Antibody Fv edits against a bacterial multiubiquitin domain-containing protein

The target was a bacterial multiubiquitin domain-containing protein, possibly a single domain of it: MAKDEYIIAVNATEYTLENETVTYEQVVKLAYPDAEIGGNNTFAVTFEHAKEPKQGTLAEGGSVQVKKRNTEFDVVPANRA

The starting Fv, with VH and VL each numbered sequentially: VH: QVQLQQSGADLVRPGASVKLSCTASGFTFTSLLLHWVKQRPEQGLEWIGRIFLDSGISKYAPKFQDKATLTADTSSNTAYLQLSSLTSEDTAVYYCGRLAKGGSWGQGTTLTVSS VL: DIVMTQSQKLMSTSVGDRVSITCKASQIVVIDVAWYQQKPGQSPKPLIYLASYRQTGVPDRFTGSGSGTDFTLTINNVQSDDLADYFCLQYLQRPHTFGAGTKLELK

Structure prediction before any mutation:
Amino acid sequence: MAKDEYIIAVNATEYTLENETVTYEQVVKLAYPDAEIGGNNTFAVTFEHAKEPKQGTLAEGGSVQVKKRNTEFDVVPANRA
Amino acid sequence: QVQLQQSGADLVRPGASVKLSCTASGFTFTSLLLHWVKQRPEQGLEWIGRIFLDSGISKYAPKFQDKATLTADTSSNTAYLQLSSLTSEDTAVYYCGRLAKGGSWGQGTTLTVSS
Amino acid sequence: DIVMTQSQKLMSTSVGDRVSITCKASQIVVIDVAWYQQKPGQSPKPLIYLASYRQTGVPDRFTGSGSGTDFTLTINNVQSDDLADYFCLQYLQRPHTFGAGTKLELK
Repeated sequence: MAKDEYIIAVNATEYTLENETVTYEQVVKLAYPDAEIGGNNTFAVTFEHAKEPKQGTLAEGGSVQVKKRNTEFDVVPANRA
Repeated sequence: QVQLQQSGADLVRPGASVKLSCTASGFTFTSLLLHWVKQRPEQGLEWIGRIFLDSGISKYAPKFQDKATLTADTSSNTAYLQLSSLTSEDTAVYYCGRLAKGGSWGQGTTLTVSS
Repeated sequence: DIVMTQSQKLMSTSVGDRVSITCKASQIVVIDVAWYQQKPGQSPKPLIYLASYRQTGVPDRFTGSGSGTDFTLTINNVQSDDLADYFCLQYLQRPHTFGAGTKLELK
């Protein structure tokens, strides 16, 4: 049995993950490895070609079920409110 | 490591179309996100778009949306850049590649559009 | 579209010198900037990603810095092998855009 690999895009870069469930924190850390998440450090995360829901916005504390291929995320730091 | 082999130089007439290829090879074949870039001698580098090699799902820079069509053949791990209604402005070297972290680029394909 | 401006088109240097190549974004791009080296007849070679992270195999004398709009590639102890064109790229938003390049040559 082939091992389960999930290949996603985050911004311009592809990544291989072992789990179908991908959290906000994981995606942000892939985009910005040195990011500190929480408090005033928020990120706008959108996704498409996921499993369910197929597209949308991923909020802090949330997660997305990704497909084995082609799920993509756009991650941008948000200004403090 | 993934190696990217691009098709050879091409000379075409204005008004024609051309299809440039980029074949991924190496020890392990995986789904890739491939980017296409145009380089002109005096104008530098321009991002055309990108494609998932195994599904053909693509995105384009707005200025290339009516010029370029990205496709893929999963059985041969080959991505294609089709350029239509060629003009002298399409004379360039075209690269396929992976951007940012771990990026690698093909050797480039020189396209010359001349009467 | 975000314009990446490399104000120095040509820089003359000597072996052993320290050179700084600049790139300015027309909008904030955070740290989503890469640097590439290109020699004549060759495809671009990746050097730096996320403004300051060196790609595997890139010598320590290449360093990247900056965030927001102002980015710098610094080459310490320039070697003759470093004579090439250098390009910045922003990849925060699509379309991804490149600087026009800076050519580094020997005096």

All structures and changes in binding described here were computed, and none was measured.

1. VH F52Y was predicted to leave the stability of the complex about the same. In CDR-H2, the phenylalanine had packed against target A9 and N70. Tyrosine kept N70 and hydrogen-bonded to target E72, but gave up A9. Nearby, VH D54 gained a hydrogen bond to target N70 and stopped packing on R69, while VH L33 gained packing on target E14. Gains and losses may have cancelled, and the starting design remained the parent.

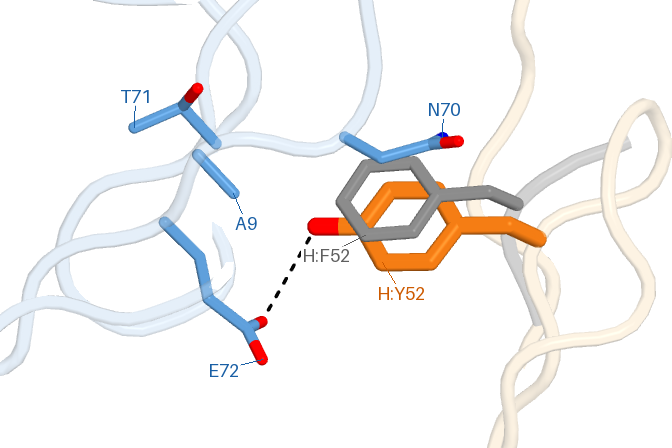
VH F52Y beside target A9, N70 and E72, with the old side chain in gray, the new one in orange and target residues in blue. Only one of the repeated predictions is pictured each time, with dashes for its possible hydrogen bonds; the text follows the consensus of the predictions, so the two can differ.

2. VL D32F was predicted to destabilize the complex. This CDR-L1 aspartate had both packed against target Y32 and hydrogen-bonded to it. Phenylalanine spread across target N11, A31 and Y32, and VL Y53 picked up target P33, but the hydrogen bond was gone. The wider nonpolar contact apparently could not replace a polar partner for Y32. The edit was dropped.

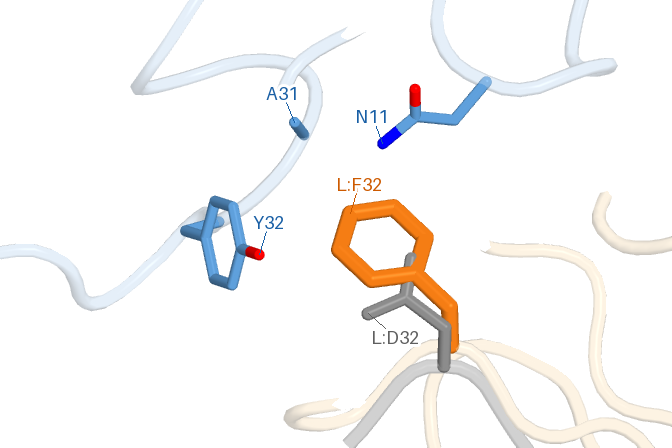
VL D32F with target N11, A31 and Y32.

3. The calculation disfavored VH L33G/D54N, and the parent was retained. Position 33 in CDR-H1 bonded to target E14 through its backbone, which glycine still did. In CDR-H2, asparagine traded the aspartate's packing and salt bridge with target R69 for a hydrogen bond to N70. Losing the charge pair may have been costly, as may the extra flexibility of glycine, but the edits were not tested separately.

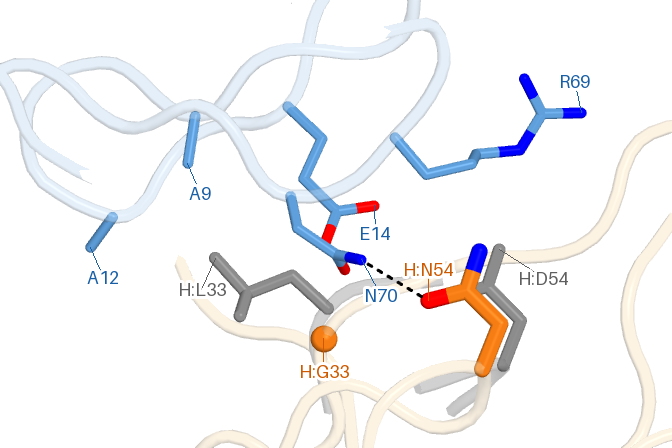
VH L33G/D54N with target A9, A12, E14, R69 and N70.

4. VL D32N was predicted to stabilize the complex. Asparagine preserved the hydrogen bond to target Y32, although it no longer packed against that residue. An amide is close to a carboxylate in size and is easier to shield from water, so the gain plausibly came from keeping the bond without a charge. Together with D32F, this suggested a site for a small, neutral, polar side chain. This mutant became the parent.

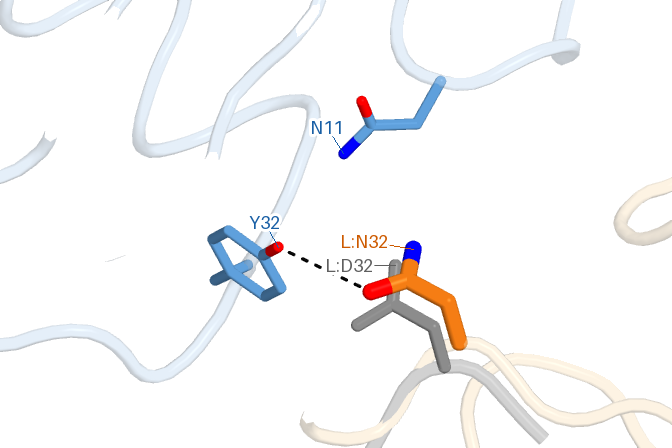
VL D32N with target N11 and Y32.

5. VL I31Y was predicted to be harmful and was not kept. Isoleucine and tyrosine both packed on target Y32 from this CDR-L1 position, so the larger ring found no new partner. The contacts did not explain the loss, though the compact, branched isoleucine may simply have fitted the loop better.

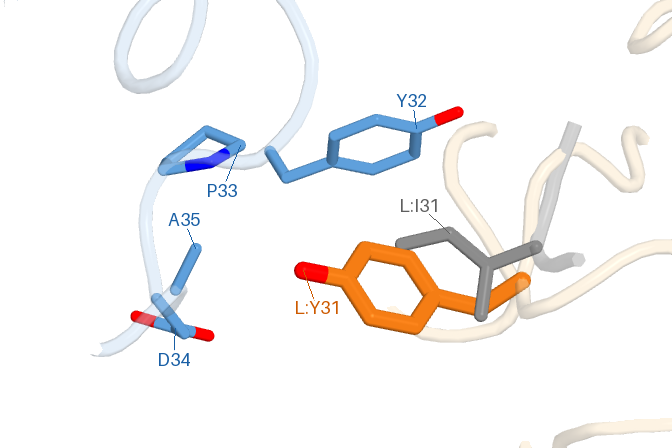
VL I31Y with target Y32, P33 and D34.

6. VL R94K/H96F, a pair of edits in CDR-L3, was disfavored by the calculation. Arginine had formed a salt bridge with target D74, and lysine reached both D74 and E72. Phenylalanine packed on target A12 as histidine had, and VL N32 regained packing on target Y32. The contacts thus gave no clear reason for the decline, and this mutant alone could not assign it to either edit. Neither was carried forward.

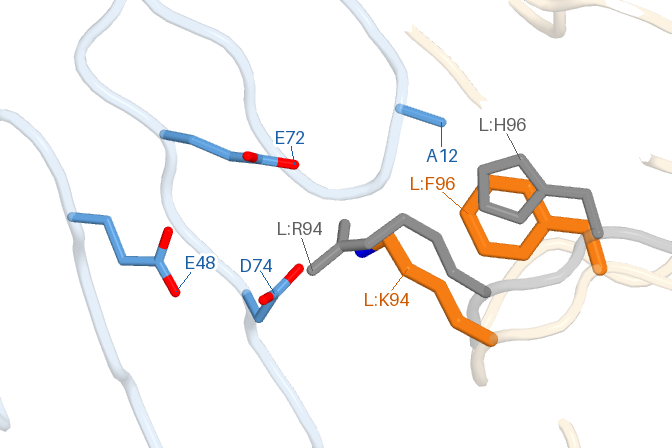
VL R94K/H96F with target A12, E48, E72 and D74.

7. On its own, VL R94K was also predicted to destabilize the complex. Here the lysine only grazed target D74, where arginine had made a salt bridge. The longer reach and broad guanidinium group of arginine probably engaged the carboxylate more reliably, since lysine was disfavored whether or not it formed a bridge. The parent kept R94.

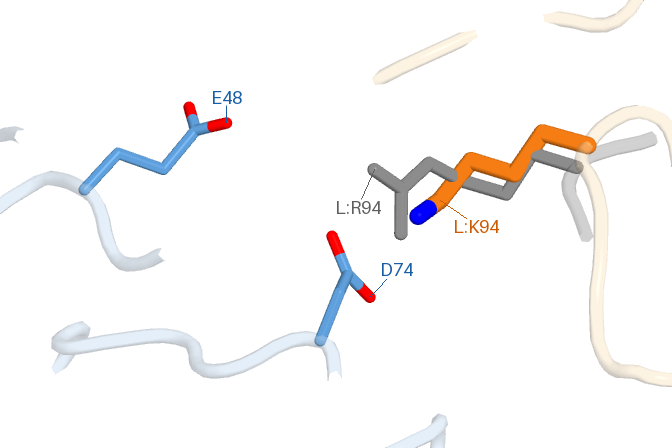
VL R94K with target E48 and D74.

8. VH S31W was predicted to be harmless, but no help. Serine at this CDR-H1 position already lay against target I7 and R69, and tryptophan packed on the same residues. The position appeared to have room for a large side chain without rewarding it. The parent was unchanged.

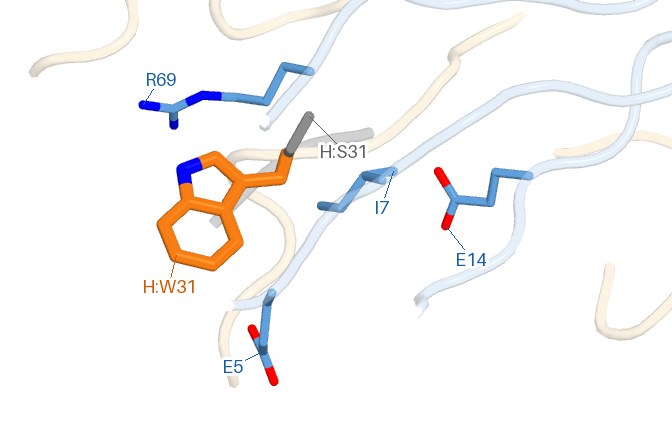
VH S31W with target I7, E14 and R69.

9. VL Y91G/R94Y was predicted to destabilize the complex severely. In the parent's CDR-L3, Y91 packed on target A12 and R94 paired with target D74. The mutant could not be placed on the target with confidence, so its contacts were unknown. Removing an aromatic ring and a positive charge together may have undermined the loop's hold, though the share of each edit was unresolved. Both were discarded.

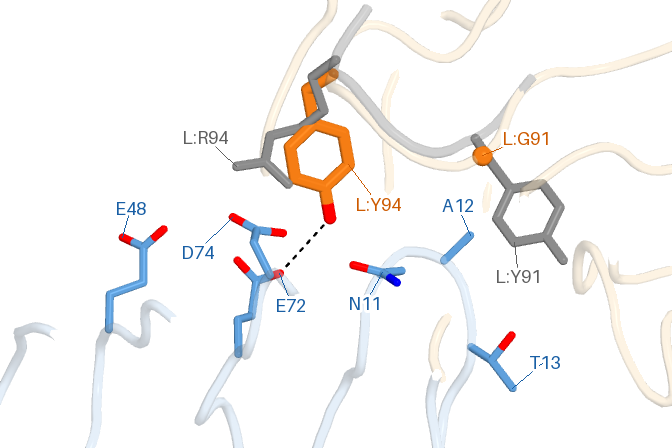
VL Y91G/R94Y with target N11, A12, T13, E48, E72 and D74.

10. The calculation disfavored VL R94A. Alanine, short and uncharged, lost the salt bridge to target D74 and made no lasting contact in its place. Every mutant that replaced R94 had fared worse than its parent, which pointed to a preference for arginine facing this acidic patch. Arginine stayed.

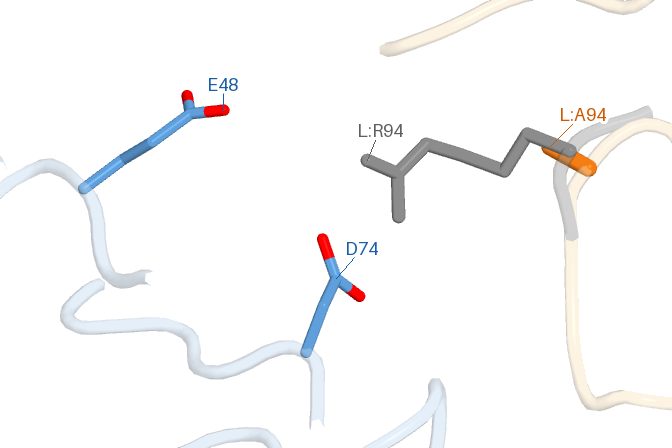
VL R94A with target E48 and D74.

11. VH L32P was predicted to be helpful. The CDR-H1 leucine had hardly reached target E14, whereas proline packed against I7, E14 and R69. The gain came even though VH S31 lost its contact with target R69 and VH R98, in CDR-H3, lost its salt bridge to target E14. Proline restricts the backbone and may have held the loop in a shape that sat closer to the target's strands. This mutant became the parent.

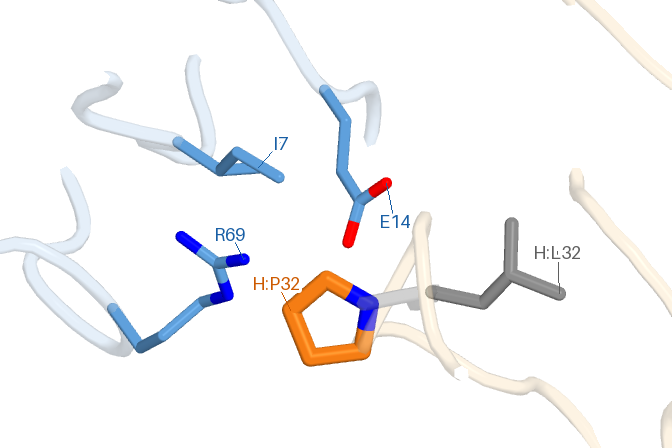
VH L32P with target I7, E14 and R69.

12. VH F52W with VL V30W was favored by the calculation. In the parent, VH F52 packed on target A9, N70 and E72. Tryptophan kept these, extended to I7, I8 and R69, and hydrogen-bonded to E72. VH I57 also gained packing on target N70, while VH K59 lost a salt bridge to target E72. In CDR-L1, VL V30 had touched target Y32 and P77, and tryptophan retained only P77.

The indole at VH 52 offered a plausible explanation, since it combined broad packing with a hydrogen bond, whereas tyrosine had made the bond but lost A9. Neither edit was tested alone, however, so the credit could not be divided. Both were carried into the new parent.

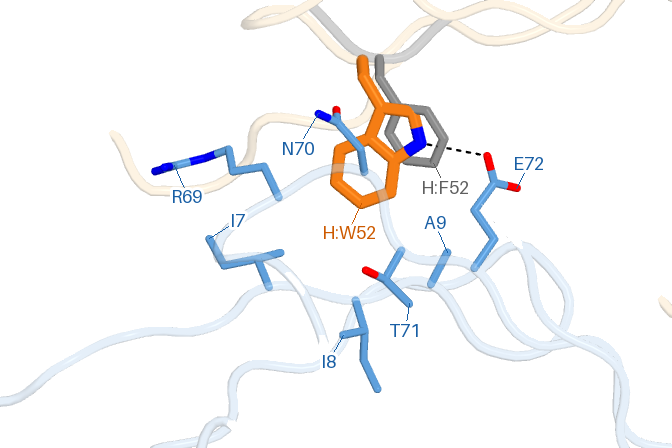
VH F52W with target I7, I8, A9, R69, N70 and E72.

13. VL H96Y was predicted to destabilize the complex and was set aside. Tyrosine packed on target A12 just as the CDR-L3 histidine had, while VH H35 added packing on target A12 and VL N32 on target Y32. These contacts did not account for the result. The smaller, polar imidazole may have suited the space better, which would also fit the earlier mutant containing H96F.

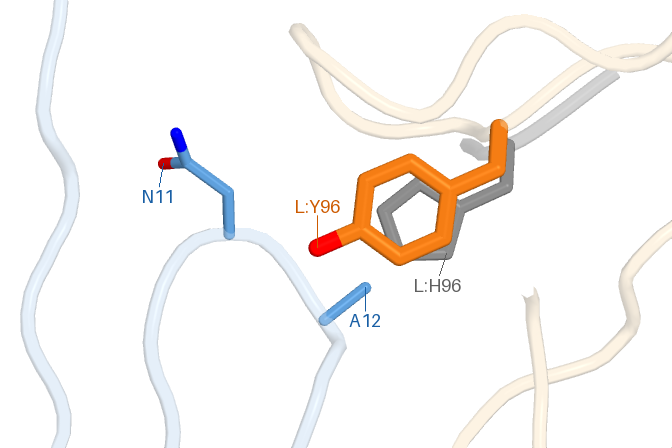
VL H96Y with target N11 and A12.

14. VL Y53R made no appreciable difference to predicted binding. From CDR-L2, tyrosine had packed on target P33 and hydrogen-bonded to D34. Arginine maintained the packing and turned the hydrogen bond into a salt bridge. A charge pair may gain little if it remains exposed to water. The parent kept its tyrosine.

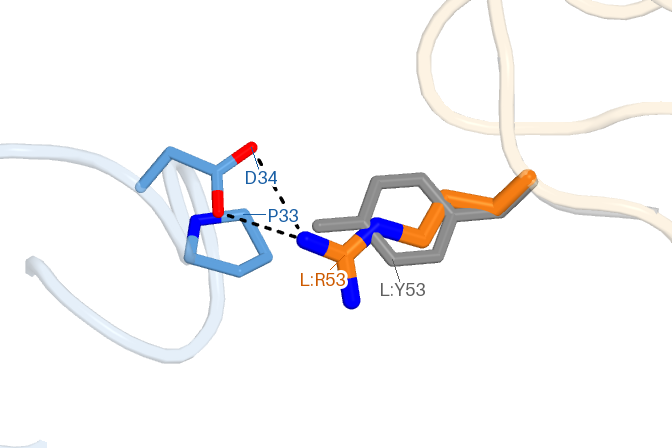
VL Y53R with target P33 and D34.

15. The calculation neither favored nor disfavored VH H35K. Lysine reproduced the hydrogen bond from this CDR-H1 position to the backbone of target A12, while VL H96 lost its packing on that residue. Either side chain seemed able to serve as the donor. The edit was not adopted.

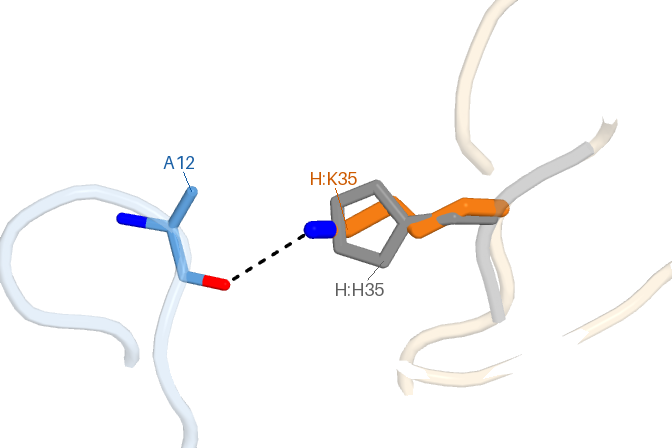
VH H35K with target A12.

16. VL Y53L was predicted to be harmless, without improving on the parent. Leucine lost the hydrogen bond to target D34 and only brushed P33. Because strengthening and removing the polar contact had given similar results, this position probably contributed little to predicted binding. The parent again stood.

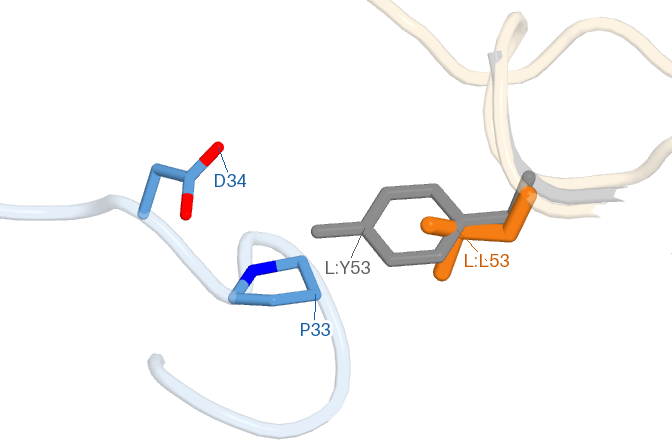
VL Y53L with target P33 and D34.

The best design overall was mutant 12, which carried VH L32P/F52W and VL V30W/D32N and was strongly favored over the starting Fv, with a confidently modelled interface: VH: QVQLQQSGADLVRPGASVKLSCTASGFTFTSPLLHWVKQRPEQGLEWIGRIWLDSGISKYAPKFQDKATLTADTSSNTAYLQLSSLTSEDTAVYYCGRLAKGGSWGQGTTLTVSS VL: DIVMTQSQKLMSTSVGDRVSITCKASQIVWINVAWYQQKPGQSPKPLIYLASYRQTGVPDRFTGSGSGTDFTLTINNVQSDDLADYFCLQYLQRPHTFGAGTKLELK

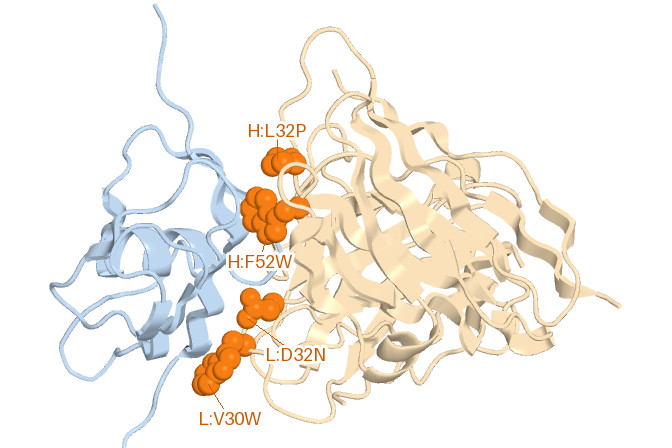
The whole final complex, with the target in pale blue, the Fv in pale orange and the side chains that differ from the start as orange spheres.

Against this target, the predictions favored close packing on the surface around I7, A9, R69 and N70. Proline at VH 32 helped there. Tryptophan at VH 52 covered that surface and bonded to target E72, although it was favored only in combination with VL W30, which lay on target P77. At target Y32, the preference was for a small, neutral hydrogen-bonding partner: VL N32, which also bonded to target N11 in the final model, with the compact VL I31 beside it.

The calculations also favored keeping arginine at VL 94 opposite target D74, and histidine over tyrosine at VL 96 against target A12. VH L33 and D54, facing target E14 and R69, were better retained than replaced together, and the same held much more strongly for VL Y91 and R94. VH R50 and K59 paired with target E72 and E48, but were never edited, so their importance was untested.

The edits to avoid, by these predictions, were bulky aromatics at VL 31, 32 and 96 and any of the tested replacements for VL R94. VH 31, VH 35 and VL 53 tolerated the changes tried but gained nothing from them. Extra bulk or an added salt bridge was not in itself enough to improve predicted binding.